Substitutions in a minibinder designed against a carboxypeptidase inhibitor

Target, a carboxypeptidase inhibitor from Obtectomera (possibly a single domain of it): MCSKNIVIVLCFIGLVKAYDDFKIIDSIQQEEPCTSRGGLCTIAADCPKDHLVEERGLCPSQRSRGVECCYGLSVKETRCEKRGGMCLPGKKPCGDVILFKEATDCPKDTKCCILVH

Starting minibinder, 66 residues: GNSEEIKRLVAIYQAQARNVTQKRKRFVKNNKGGEYSKKQAKELREDQRELREMRKEIFRLILASQ

The predicted pose of the binder on its target:
């Protein structure tokens, strides 16, 4: 039988993992070959499916880290503003836009509202 | 009402975001070796700027409606 301690440990592991993910994302420098094409240098494994730019090496100084050019945001980016959203107050604040349930950084009693997935 | 205007602007934003994604895919497909021209890169940057301005206006209206 699962214990309450297992649930508590999973919650703490999730918070530590999110913090480490943001440190990694923020450590990636944007490079001209990629940004001039409208992309973002991102760890390739974290680039959404079908958003990885086919041409490799557009982030040349960071290839050893697995960084390539991505036409999207890292799937690990759960900070609301970084995803182009806004934390709005209320129980159902996103009415005409999309609720981003994965957001980890909205203040108490707010929800992250985004325009696209 | 603001709700109808917001719905309209969101639909336009989503359609334009989809068009930019398709345009990007076409530029890669149509270029030898997957390289963009300077003109194509500038066009995509301008498209992204326009999307950012539309996003700002949509959220301004949402906040004003609350």
């Amino acid at each position: 039988m699962c214990s309450k301690n297992i649930v508590i440990v999973l919650c703490f592991i999730g918070l530590v993992k999110a913090y480490d993910d943001f440190k990694i994302i923020d450590s990636i420098q944007q490079e001209e070959p990629c940004t001039s094409r409208g992309g973002l240098c991102t760890i390739a494994a974290d680039c959404p499916k079908d958003h990885l730019v086919e041409e490799r090496g557009l982030c040349p100084s960071q290839r050893s880290r697995g960084v390539e050019c991505c036409y999207g945001l890292s799937v690990k980016e759960t900070r609301c503003e970084k995803r182009g959203g806004m934390c709005l107050p209320g129980k159902k604040p996103c009415g005409d836009v999309i609720l981003f349930k994965e957001a980890t950084d909205c203040p108490k009693d707010t929800k992250c509202c985004i325009l696209v997935h | 009402g603001n709700s109808e205007e917001i719905k309209r602007l969101v639909a336009i934003y989503q359609a334009q975001a989809r068009n930019v994604t398709q345009k990007r895919k076409r530029f890669v497909k149509n270029n030898k070796g997957g390289e963009y021209s300077k003109k194509q890169a500038k066009e995509l940057r301008e498209d992204q700027r326009e999307l950012r301005e539309m996003r700002k206006e949509i959220f301004r209206l949402i906040l004003a409606s609350q």

The binder met the target with two helices and the loop between them. Its helix 2 laid I58, F59, I62 and L63 across a largely nonpolar patch formed by target G85, M86, L88, V97, C113 and L115. Helix 1 reached target D96, L115 and V116 and, farther along, Y71, while the loop lay beside target R37 and Y71. All structures and binding effects described here were predicted by computation, and none was measured.

Step 1. Y13W replaced a helix 1 tyrosine that rested against target L115 and V116. The variant ranked lower than the starting design, which remained the baseline. Tryptophan touched the same two residues, and binder Y36 gained a contact with target S36, so the contacts did not explain the decline.

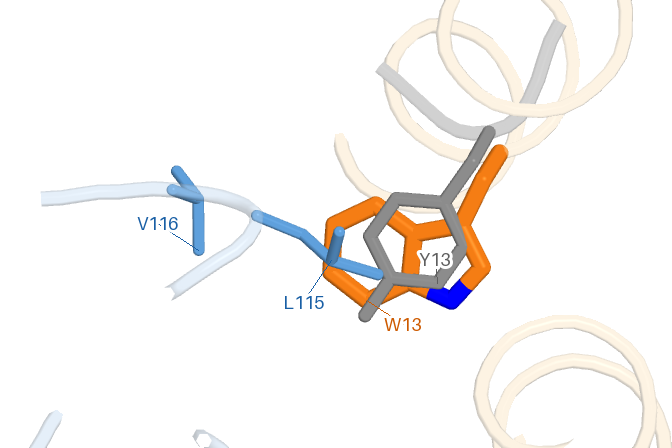
Y13W beside target L115 and V116, with the old side chain in gray, the new one in orange and target residues in blue. In every panel, a dashed line is a polar contact in that particular model; only those that persist from model to model count as bonds in the text.

Step 2. I6Q put an amide in place of a helix 1 isoleucine that only grazed target D96. The ranking hardly moved, and the substitution was not kept. Glutamine found no lasting partner, and binder S3 lost its hydrogen bond to target D96, suggesting that this edge of the interface contributed little.

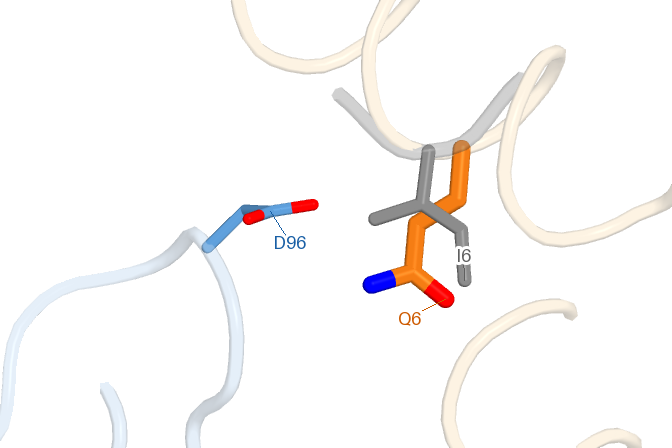
I6Q shown with target D96.

Step 3. R55E reversed the charge of a helix 2 residue lying against target G84 and L115. The calculation had no clear preference, so arginine stayed. Glutamate retained both contacts, which probably depended more on the aliphatic stem of the side chain than on its charged tip.

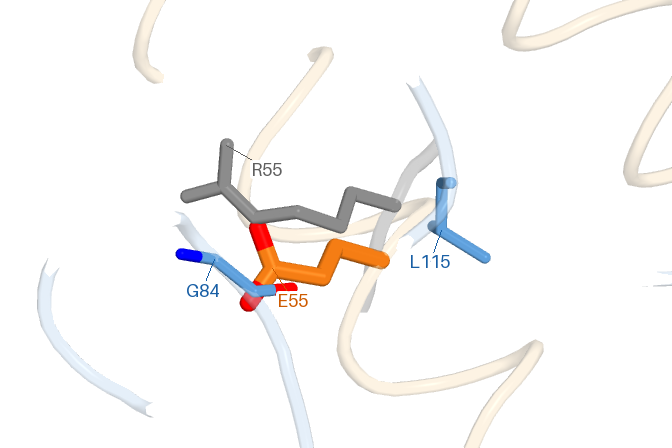
R55E next to target G84 and L115.

Step 4. Y36D exchanged a loop tyrosine that leaned on target R37 and hydrogen-bonded to target Y71. The design was about level with the baseline and was not adopted. Aspartate made no persistent contact, even though its charge complemented that of R37. Binder F27 now touched that arginine and may have offset the loss.

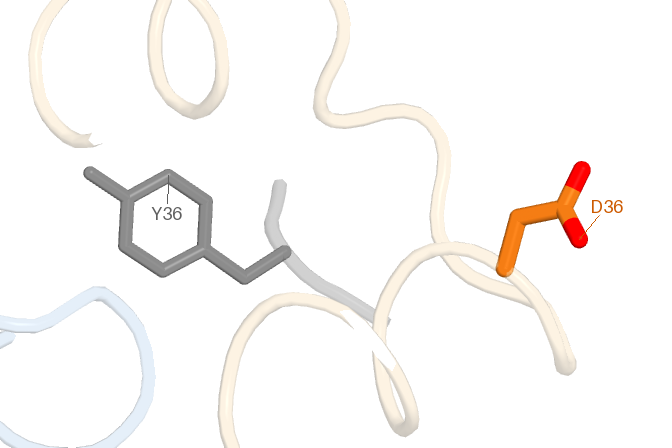
Y36D with the old binder laid onto the new pose and no target residue close enough to be drawn.

Step 5. R55Q + F59W altered helix 2, where R55 contacted target G84 and L115, and F59 covered target G85, M86, C113 and L115. The pair was roughly equivalent to the baseline by the score and was set aside. Both new side chains hydrogen-bonded to the G84 backbone, glutamine still touched L115, and tryptophan kept all the partners of phenylalanine. Binder Y36, however, lost its hold on target R37 and Y71, so gains and losses may have cancelled.

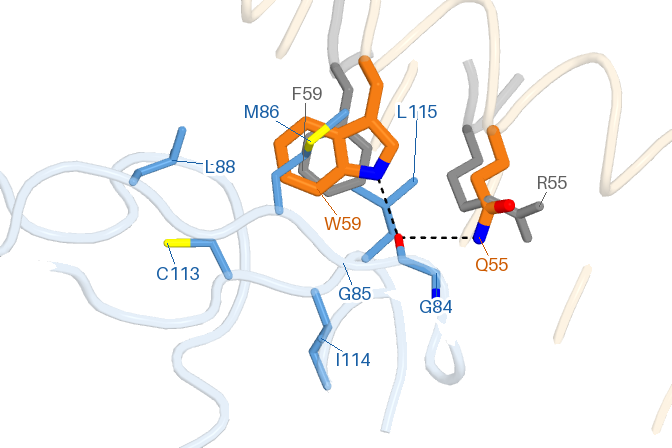
R55Q + F59W among target G84, G85, M86, L88, C113, I114 and L115.

Step 6. T21F introduced an aromatic ring on helix 1, where threonine had made no consistent contact with the target. This design was predicted to bind more tightly and became the baseline. Phenylalanine settled against target H51 and Y71. Elsewhere, binder A41 came against target S36, and binder Y36 lost its hydrogen bond to Y71. The likely source of the gain was that a larger, nonpolar side chain could bury ring surfaces that threonine had been too short to reach.

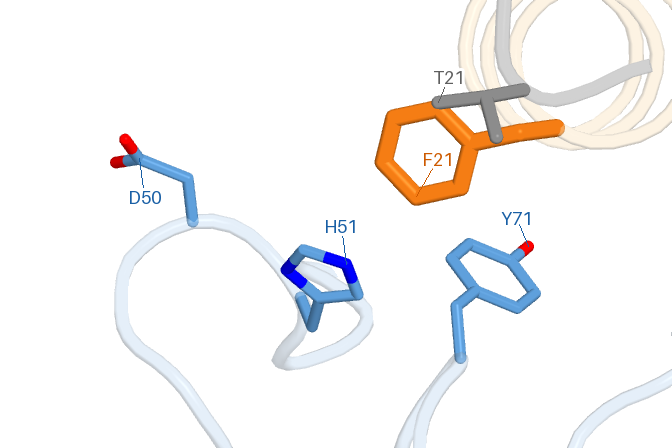
T21F with target D50, H51 and Y71.

Step 7. A41T enlarged the helix 2 alanine that now touched target S36. The calculation disfavored it, and alanine was retained. Threonine preserved the contact and added a hydrogen bond to the S36 backbone, so the contacts alone gave no reason for the result. A β-branched residue suits a helix less well than alanine, and that cost may have outweighed the new bond.

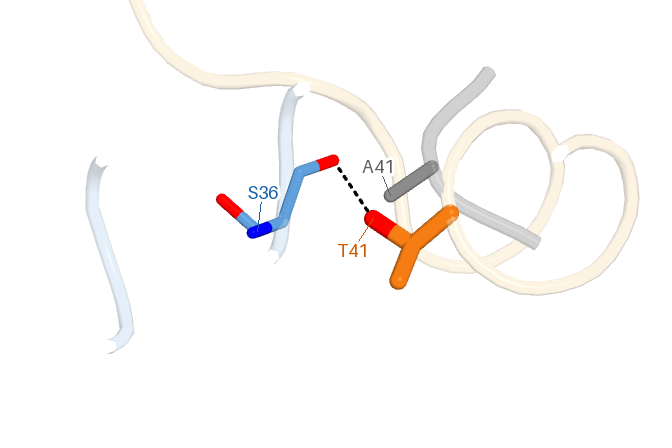
A41T beside target S36.

Step 8. V28E placed an acid at a helix 1 position where valine had contacted target V53. The variant ranked higher and was carried forward. Glutamate lay along target V53 and E54 and hydrogen-bonded to the backbone of E54 and E55. The backbone of binder G34 also bonded to target R37, and binder Y36 recovered its bond to target Y71. Backbone amides are good partners for a carboxylate, and the added bonds apparently outweighed any repulsion from the nearby E54 side chain.

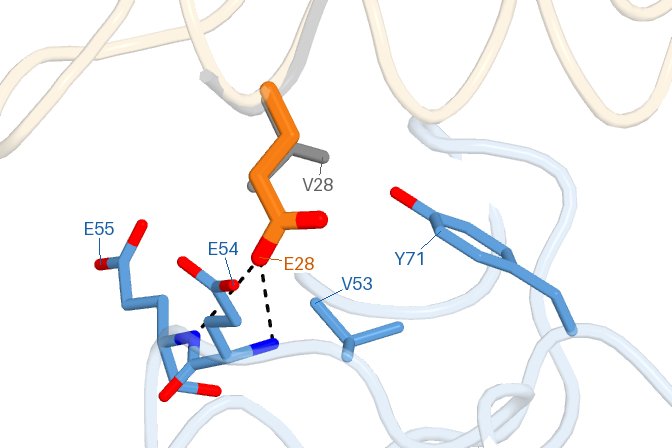
V28E with target V53, E54, E55 and Y71.

Step 9. R24Q + Y36F changed helix 1 and the loop together. R24 had touched target G38 and Y71 and bonded to the G38 backbone, while Y36 had rested on target R37 and bonded to Y71. The pair was superior by the score, and both substitutions entered the baseline. Q24 hydrogen-bonded to the backbone of both R37 and G38 while staying against Y71, and F36 kept the R37 contact. Binder E28 took over as a hydrogen-bond partner of Y71 and gave up its bond to the target E55 backbone. A neutral amide may have fitted better than a second positive charge near R37, but neither substitution was tested alone.

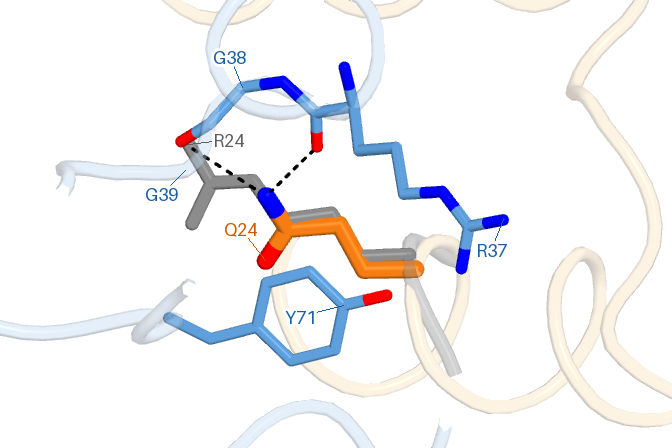
R24Q shown with target R37, G38, G39 and Y71.

Step 10. Q48G + F59Y affected two helix 2 residues. Q48 had touched target G38 and bonded to its backbone, and F59 had sat on target G85, M86, C113 and L115. The variant was predicted to bind more weakly and was discarded. Glycine made no stable contact. Tyrosine stayed on G85, M86 and L115 and bonded to the backbone of G84 and C113, while binder S3 and Q14 lost contacts with target D96 and V116, respectively. Removing the Q48 side chain, loosening the helix with glycine or partly burying a hydroxyl could each have been responsible.

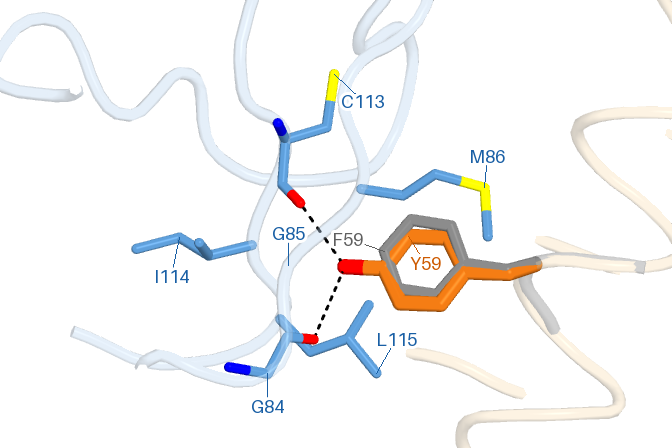
F59Y among target G84, G85, M86, C113, I114 and L115.

Step 11. E35P replaced a loop glutamate that just brushed target R37. The result was essentially a tie, and the baseline stood. Proline made only glancing contact with target R37 and E55, and binder E28 shifted its packing from target E54 to Y71. Position 35 seemed too peripheral for its charge or flexibility to matter much.

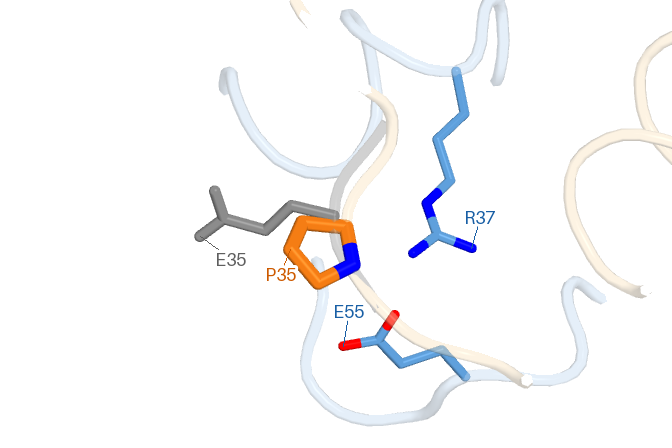
E35P near target R37 and E55.

Step 12. Q14R lengthened a helix 1 residue that bonded to the backbone of target L115 and touched target V116. Predicted binding was about the same, and glutamine was kept. Arginine preserved the backbone bond without the V116 contact, suggesting that either hydrogen-bond donor could serve here.

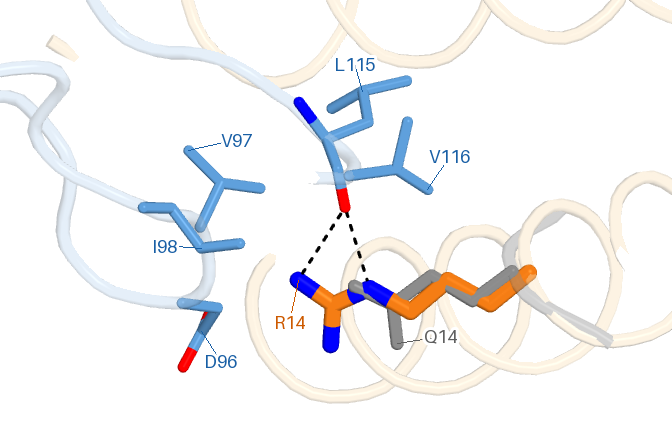
Q14R with target D96, V97, I98, L115 and V116.

Step 13. D47A removed a helix 2 carboxylate that had no regular partner on the target. The calculation neither favored nor disfavored the substitution, and it was not retained. Alanine likewise stayed out of contact, as expected for a position outside the interface.

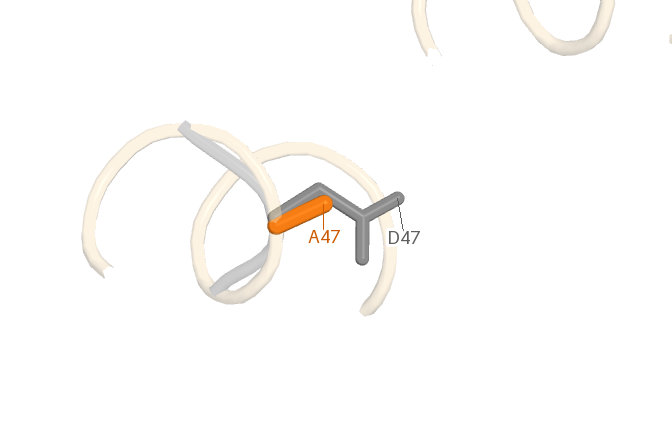
D47A, with no target residue near enough to be drawn.

Step 14. F21L put an aliphatic side chain in place of the helix 1 ring that lay against target H51 and Y71. The variant ranked alongside the baseline, which kept phenylalanine. Leucine reached both target rings. Binder K25 and E28 gained bonds to the backbone of target D50 and E55, respectively, while K25 left Y71 and binder A41 left target S36. Position 21 therefore appeared to need nonpolar bulk more than aromaticity.

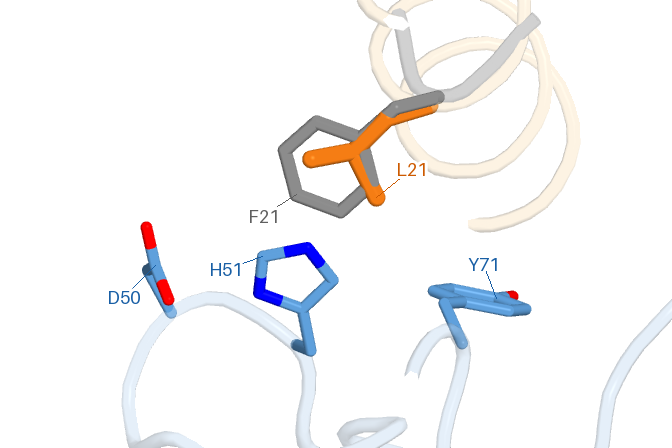
F21L beside target D50, H51 and Y71.

Step 15. E28Y + A41R placed a larger residue on each helix. On helix 1, E28 had lain against target E54 and bonded to its backbone and to target Y71; on helix 2, A41 had touched target S36. The design ranked far lower and was rejected. Y28 contacted target V53 and Y71 and bonded to the E55 backbone, and R41 stayed on S36 while forming a salt bridge with target E32. The binder loop made new contacts with S36 and R37 through G33, E35 and F36, but R37 lost its hydrogen bonds with binder Q24 and G34 and its contact with binder L44. The added bulk may have disturbed the fit around R37, although the effect could not be assigned to either substitution.

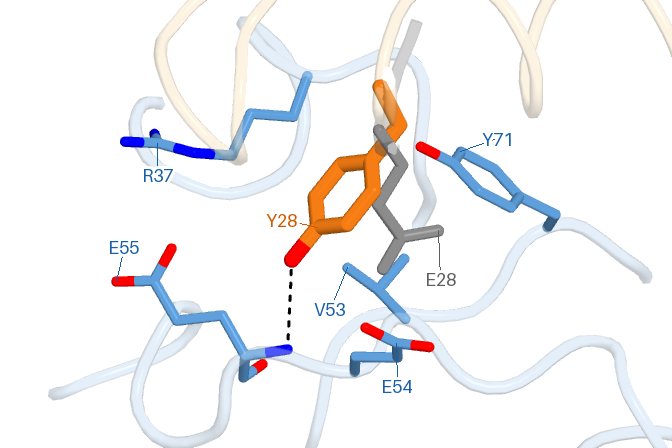
E28Y with target R37, V53, E54, E55 and Y71.

Step 16. L63F replaced a leucine near the end of helix 2 that contacted target M86 and L88. The score did not clearly separate the two designs, so leucine remained. Phenylalanine held neither contact, which implied that this end of the nonpolar patch added little.

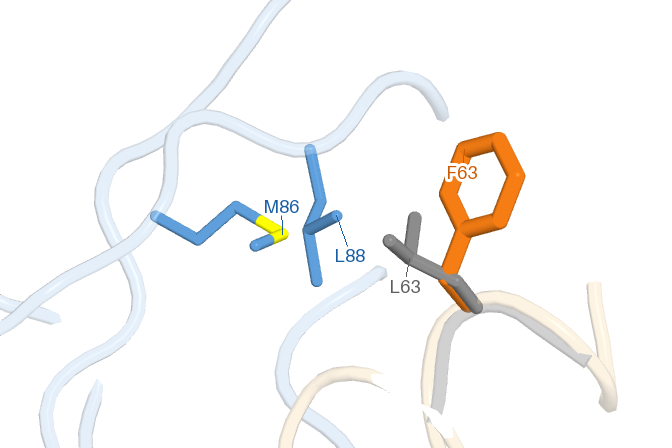
L63F shown with target M86 and L88.

Step 17. L44M + F59Q changed helix 2 at L44, which rested on target R37, and at F59, which covered target G85, M86, C113 and L115. The pair was inferior by the score and was dropped. Methionine reached both R37 and G38 of the target. Glutamine bonded to the target G84 backbone but kept only M86 of the former partners of the ring. Binder I62 gained a contact with M86, whereas binder S3, Q14 and Q48 lost interactions with target D96, V116 and G38, respectively. Reduced nonpolar coverage at position 59 was a plausible cause, though a cost from L44M could not be excluded.

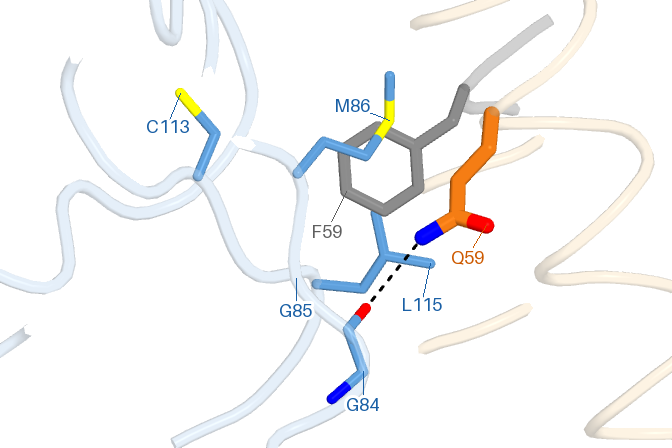
F59Q among target G84, G85, M86, C113 and L115.

Step 18. K25R exchanged one basic residue for another on helix 1, where lysine lay against target Y71. The ranking was little changed, and lysine stayed. Arginine kept that contact and bonded to the backbone of target D50 and L52. Binder E28 moved its packing from target E54 to Y71, and binder L63 lost touch with target L88. The new bonds may have done little more than replace bonds to water.

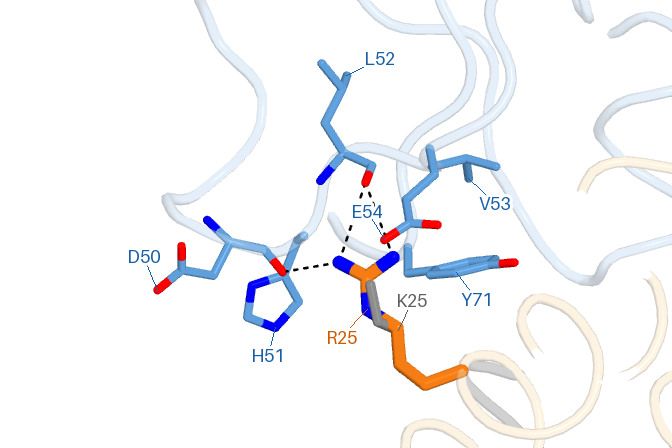
K25R with target D50, H51, L52, V53, E54 and Y71.

The best design was the baseline set in step 9, carrying T21F + R24Q + V28E + Y36F. It ranked far higher than the starting design, and its interface was predicted with confidence.

Final sequence: GNSEEIKRLVAIYQAQARNVFQKQKRFEKNNKGGEFSKKQAKELREDQRELREMRKEIFRLILASQ

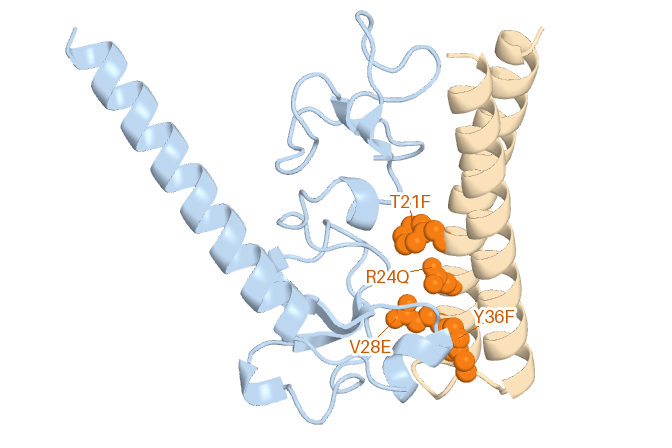
The final complex, with the target in pale blue, the binder in pale orange and the side chains that differ from the start as orange spheres.

The predictions favored a binder that covered the nonpolar patch around target M86 and L115 while also engaging the region around target R37 and Y71. On the patch, binder Y13, I58, F59 and I62 supplied aromatic and aliphatic surface, and position 14 offered a hydrogen bond to the target backbone. In the second region, the calculation favored a sizeable nonpolar residue at binder position 21, either phenylalanine or leucine, against target H51 and Y71, and a glutamate at position 28 that could reach the backbone at target E54. Binder Q24 and F36 were favored as a pair around target R37, where G34, a small A41, L44 and Q48 completed the fit to target S36 through G38. Binder positions 6, 35, 47, 55 and 63 tolerated the substitutions tried.

The calculation disfavored tryptophan at binder position 13 and threonine at 41. It also disfavored the pairs that combined glycine at 48 with tyrosine at 59, methionine at 44 with glutamine at 59 and, most strongly, bulky residues at both 28 and 41. An extra hydrogen bond or salt bridge did not by itself improve predicted binding, and new contacts seemed most useful when the surrounding fit was largely preserved.